# Mutating a nanobody against a DMP19 family protein

The target was a DMP19 family protein from an unclassified Bradyrhizobium.

Target sequence: MVDYVSQIQHVGVYTRGELPAVAIQAYHADYYLAQVCNGGHSQFIGNTGLAMLPTTSGDALAGLEAMGASSQHQILQEMIAWVEAHPGEAALQTGFENRAAALSALDKRFYAVEREQPMTSLAARWIASWPELRAIAQEQYSSGNRAACAA

Starting nanobody (numbered sequentially, like the target): QVQLVESGGGSVQAGGSLRLSCAASGSTFSILAMGWFRQAPGKEREGVAALSRYAGRTYYADSVKGRFTVSLDNAKNTVYLQMNSLKPEDTALYYCAASTLISEDRLRPENYDYWGQGTQVTVSA

Every structure and binding effect described here was predicted by computer, not measured.

## Round 1: Tyr54Thr + Thr100Asp

The nanobody's Tyr54, in CDR2, rested against target Leu61, Gln77 and Ile80, while Thr100, in CDR3, only grazed target Pro54. With both replaced, the model rated binding far less likely than for the starting design and found no reliable pose. Losing the large ring or adding a charge could each have been responsible.

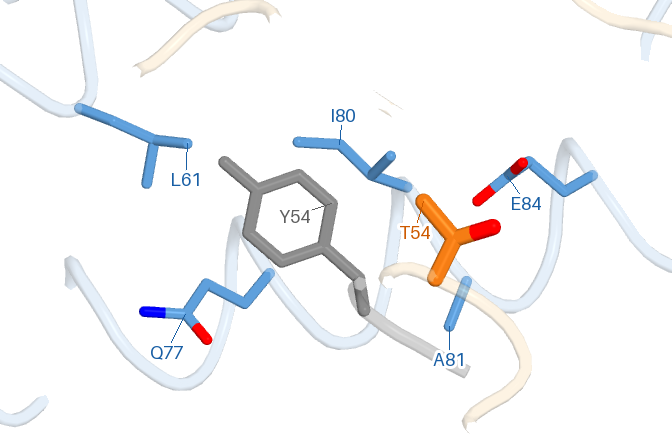
Tyr54Thr overlaid on the earlier pose near target Leu61, Gln77 and Ile80, with the old side chain gray, the new one orange and target residues blue. Throughout, dashed lines are the polar contacts of just the one model drawn; a bond that most other predictions lack is treated as absent in the text.

## Round 2: Tyr54Leu

This mutation put an aliphatic side chain in place of the ring lying on target Leu61, Gln77 and Ile80. Binding became much less likely, by the model, and no convincing complex emerged. Hydrophobicity alone apparently could not replace tyrosine's reach and flat face.

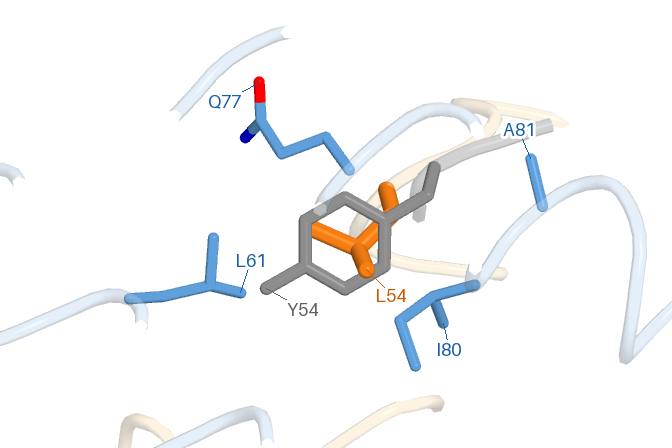
Tyr54Leu beside target Leu61, Gln77, Ile80 and Ala81.

## Round 3: Leu32Phe + Tyr54Leu

Here the same replacement of Tyr54 was paired with a ring at CDR1 position 32, where leucine touched target Pro54 and Glu84. The pair was far less likely to bind, by the model, and could not be placed with confidence. Since Tyr54Leu had done as much by itself, this said little about Leu32Phe.

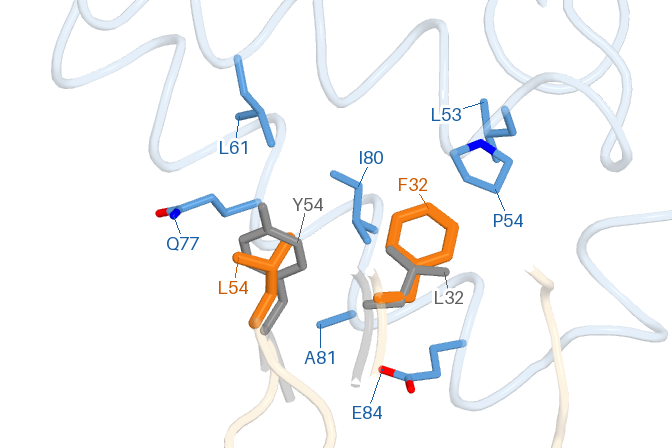
Leu32Phe + Tyr54Leu among target Pro54, Leu61, Gln77, Ile80 and Glu84.

## Round 4: Ser30Tyr

Ser30, in CDR1, made only glancing contact with target Pro54, Thr55 and Gly58. The model judged the tyrosine variant less likely to bind, so the starting design remained the current lead.

Tyr30 lay against target Thr55, Gly58 and Asp59 and hydrogen-bonded to Asp59, but the nanobody's Leu32 lost contact with target Glu84. The bulky ring may have gained its contacts by shifting the rest of the loop.

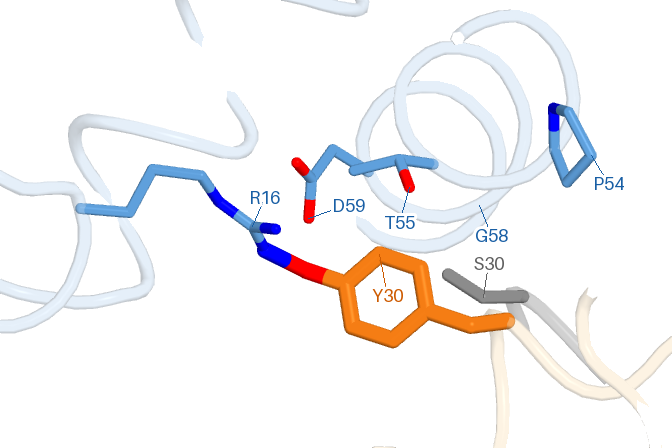
Ser30Tyr next to target Thr55, Gly58 and Asp59.

## Round 5: Phe29Tyr + Ile102Val

Phe29, in CDR1, covered target Gly58, Leu61 and Ala62, and Ile102, in CDR3, sat against target Leu50, Pro54 and Val83. Mutating both left the predicted likelihood of binding about the same, and the pair was not kept.

Tyr29 preserved the ring's contacts and added a hydrogen bond to target Glu65, while the shorter Val102 no longer reached target Leu50. A gain and a loss may have cancelled out.

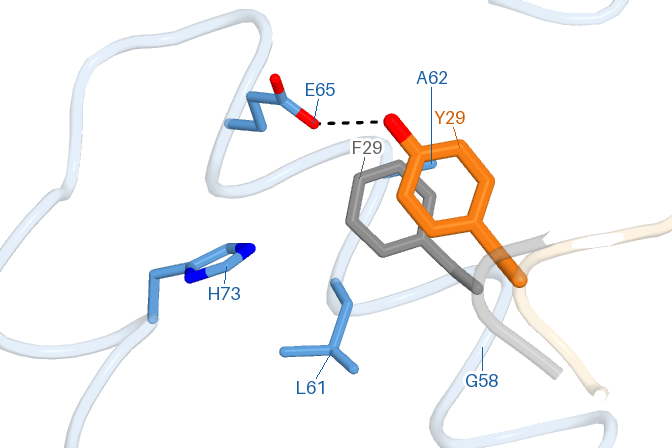
Phe29Tyr with target Gly58, Leu61, Ala62 and Glu65.

## Round 6: Leu32Phe

Leu32, the nanobody residue against target Pro54 and Glu84, was now mutated alone. By the model, this design was more likely to bind, and it became the current lead.

Phe32 kept both contacts and also reached target Ile80, while the nanobody's Ser30 gained a hydrogen bond to the backbone of target Pro54. The larger ring probably filled the nonpolar space between proline and isoleucine better, helping CDR1 settle.

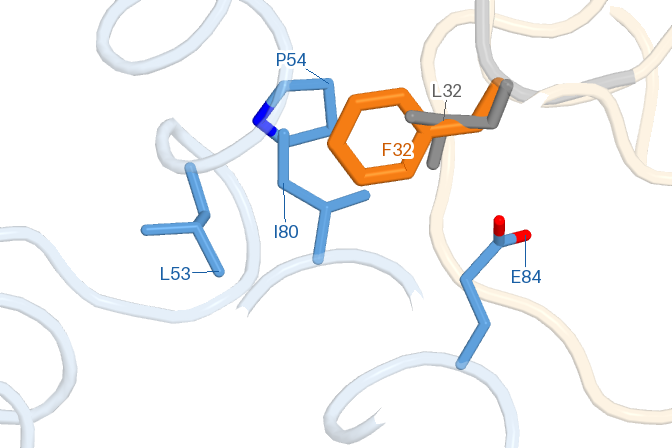
Leu32Phe among target Pro54, Ile80 and Glu84.

## Round 7: Ser30Glu + Glu104Met

In the current lead, Ser30 bonded to the backbone of target Pro54, and Glu104, in CDR3, leaned on target Pro87. Replacing both made binding far less likely in the model, which offered no dependable pose. Glutamate cannot normally donate serine's hydrogen bond and might have been repelled by target Asp59, but the two mutations' effects could not be separated.

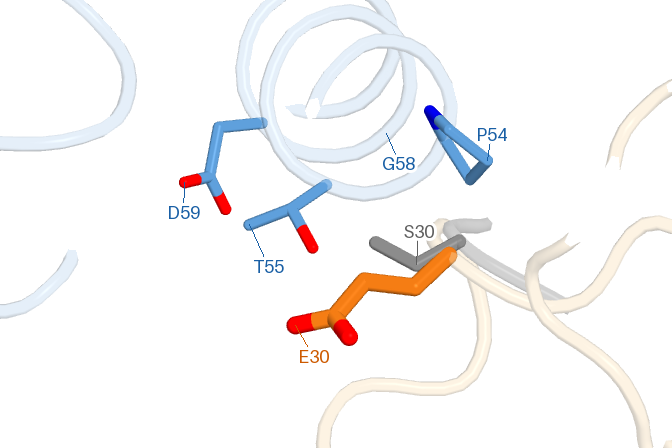
Ser30Glu overlaid on the earlier pose near target Pro54, Thr55, Gly58 and Asp59.

## Round 8: Tyr54Glu

An acidic side chain replaced the nanobody tyrosine that lay on target Leu61, Gln77 and Ile80. The predicted chance of binding fell sharply, and no credible arrangement was found. Like the other replacements here, glutamate lacked an aromatic ring, and its charge probably suited this largely nonpolar patch poorly.

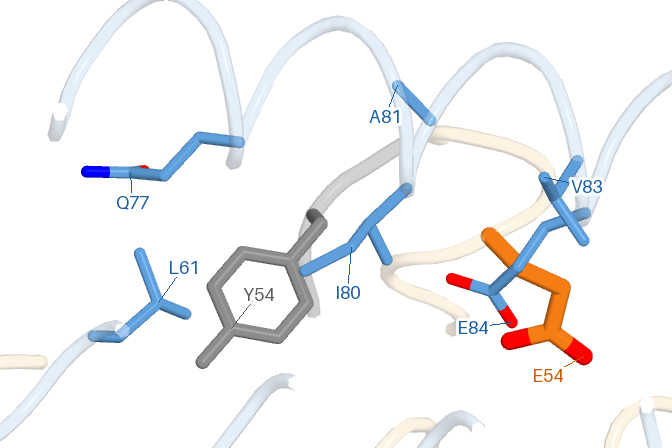
Tyr54Glu overlaid on the earlier pose near target Leu61, Gln77 and Ile80.

## Round 9: Phe32Arg

The nanobody's Phe32 contacted target Pro54, Ile80 and Glu84. With arginine there, the design was much less likely to bind, by the model, and its position on the target was uncertain. Arginine could in principle have paired with Glu84, but nonpolar contact with the proline and isoleucine seemed to matter more.

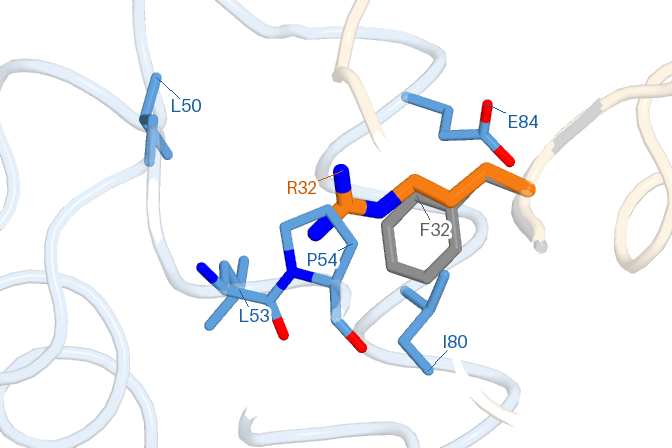
Phe32Arg overlaid on the earlier pose near target Pro54, Ile80 and Glu84.

## Round 10: Ile102Leu

In the current lead, Ile102 nestled against target Leu50, Leu53, Pro54 and Val83. The model found its isomer, leucine, less likely to support binding.

Leu102 kept these contacts except for Leu53, a small difference that did not clearly explain the drop. The site may prefer a side chain that branches close to the backbone, as isoleucine does.

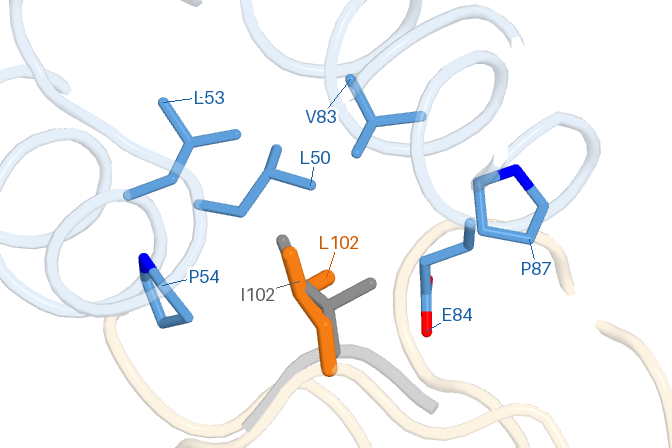
Ile102Leu among target Leu50, Leu53, Pro54 and Val83.

## Round 11: Phe32Met + Arg106Asn

Phe32 touched target Pro54, Ile80 and Glu84, and Arg106, in CDR3, formed a salt bridge with that same glutamate. Binding was far less likely for the double mutant, according to the model, and no trustworthy pose remained. Flexible methionine lacks the ring's shape and neutral asparagine cannot form a salt bridge, so either loss might have been decisive.

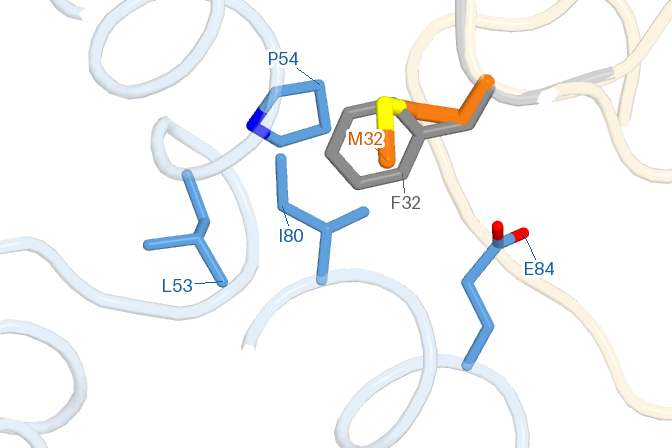
Phe32Met overlaid on the earlier pose near target Pro54, Ile80 and Glu84.

## Round 12: Ser52Phe

Ser52, in CDR2, just brushed target Glu84. Phenylalanine in its place lowered the modelled likelihood of binding.

The new ring pressed against Glu84, and the nanobody's Ala55 gained both contact and a backbone hydrogen bond with that residue. However, the salt bridge from nanobody Arg106 to Glu84 disappeared, and it was probably worth more than the added contacts.

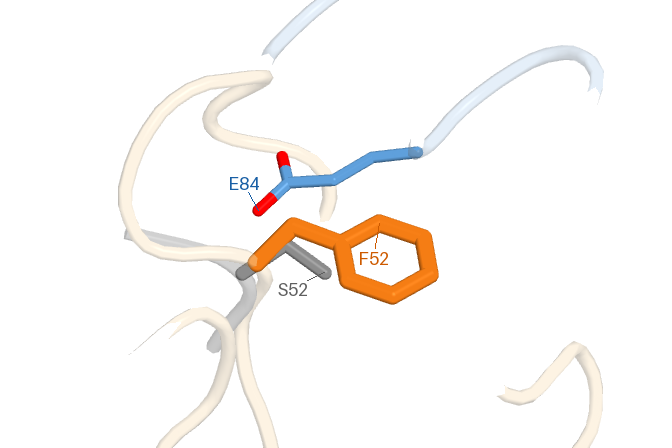
Ser52Phe beside target Glu84.

## Round 13: Ser30Thr

This mutation added one methyl group to the nanobody serine that hydrogen-bonded to the backbone of target Pro54. By the model, the result was far less likely to bind.

Thr30 touched target Pro54 and Thr55, but the hydrogen bond was gone. In a tight space, the methyl may have turned the hydroxyl away, although the contacts hardly accounted for so large an effect.

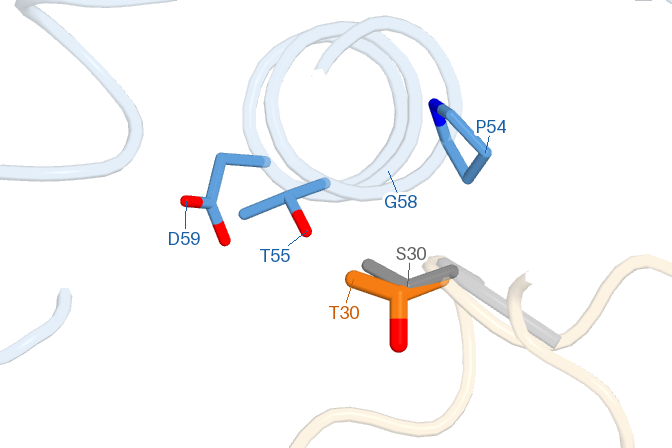
Ser30Thr next to target Pro54, Thr55 and Gly58.

## Round 14: Phe29Tyr + Ile102Val

The pair from round 5 returned, now in a nanobody carrying Phe32. Here Phe29 touched target Gly58, Leu61, Ala62 and Glu65, and Ile102 touched target Leu50, Leu53, Pro54 and Val83. The model rated the variant more likely to bind, making it the current lead.

Tyr29 kept the ring's contacts, reached target His73 and hydrogen-bonded to both Glu65 and His73. Val102 gave up Leu53 but this time held on to Leu50. Phe32 may have seated the nanobody in a way that suited the pair, though neither mutation was tested alone.

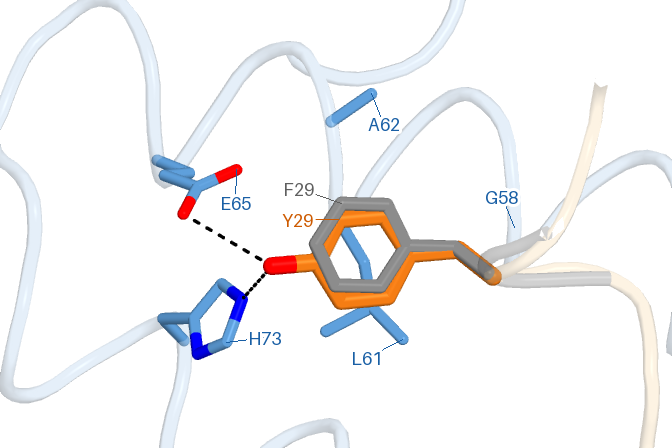
Phe29Tyr with target Gly58, Leu61, Ala62, Glu65 and His73.

## Round 15: Thr100Trp

The nanobody's Thr100 had only marginal contact with target Pro54. Tryptophan made binding much less likely, by the model, and left no well-defined complex. Threonine's slight contact did not explain this; perhaps the large ring had no room or altered the shape of CDR3.

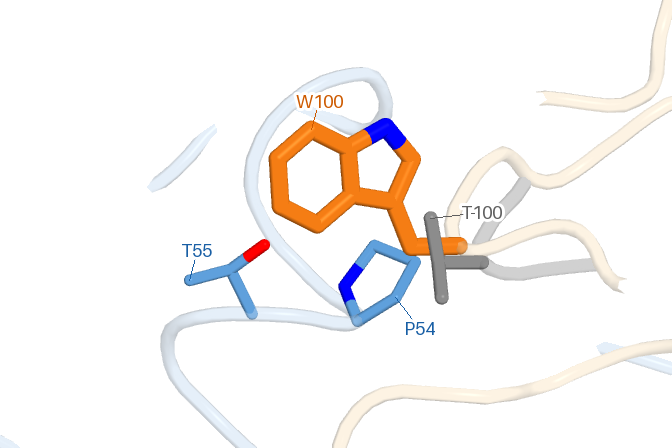
Thr100Trp near target Pro54 and Thr55.

## The resulting design

The best design came from round 14 and carried Phe29Tyr + Leu32Phe + Ile102Val. By the model, it was far more likely to bind than the starting nanobody, and its interface was predicted with confidence.

Final sequence: QVQLVESGGGSVQAGGSLRLSCAASGSTYSIFAMGWFRQAPGKEREGVAALSRYAGRTYYADSVKGRFTVSLDNAKNTVYLQMNSLKPEDTALYYCAASTLVSEDRLRPENYDYWGQGTQVTVSA

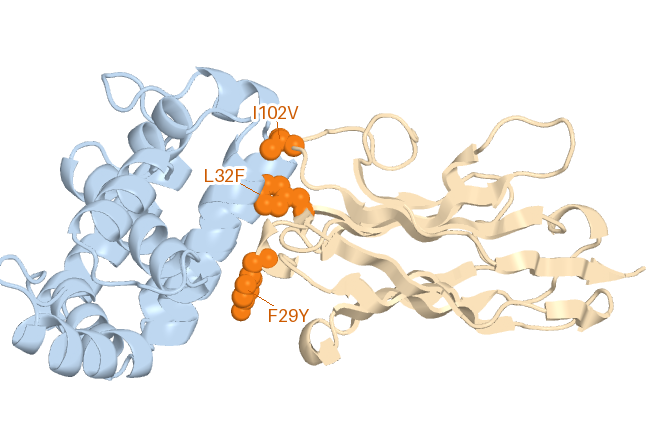
The whole final complex, with the target pale blue, the nanobody pale orange and the side chains that differ from the start as orange spheres.

## What the predictions favored

On this mostly helical site, the predictions favored three aromatic nanobody residues. Tyr54 covered target Leu61, Gln77, Ile80 and Ala81, and Phe32 spanned target Pro54, Ile80 and Glu84. Tyr29, introduced together with Val102, lay over target Gly58, Leu61 and Ala62 with its hydroxyl bonded to Glu65 and His73.

Around these rings, the model preferred a small serine at nanobody position 30, bonded to the backbone of target Pro54, and a β-branched hydrophobic residue at 102, against target Leu50, Pro54 and Val83. Arg106 supplied a salt bridge to target Glu84. Glu104 rested on target Pro87, although its contribution was never isolated.

The predictions argued against removing the ring at nanobody position 54, placing charge at 32 or 54, using leucine at 102, or enlarging 30, 52 or 100. Added contacts did not pay off when an existing hydrogen bond or salt bridge was lost with them.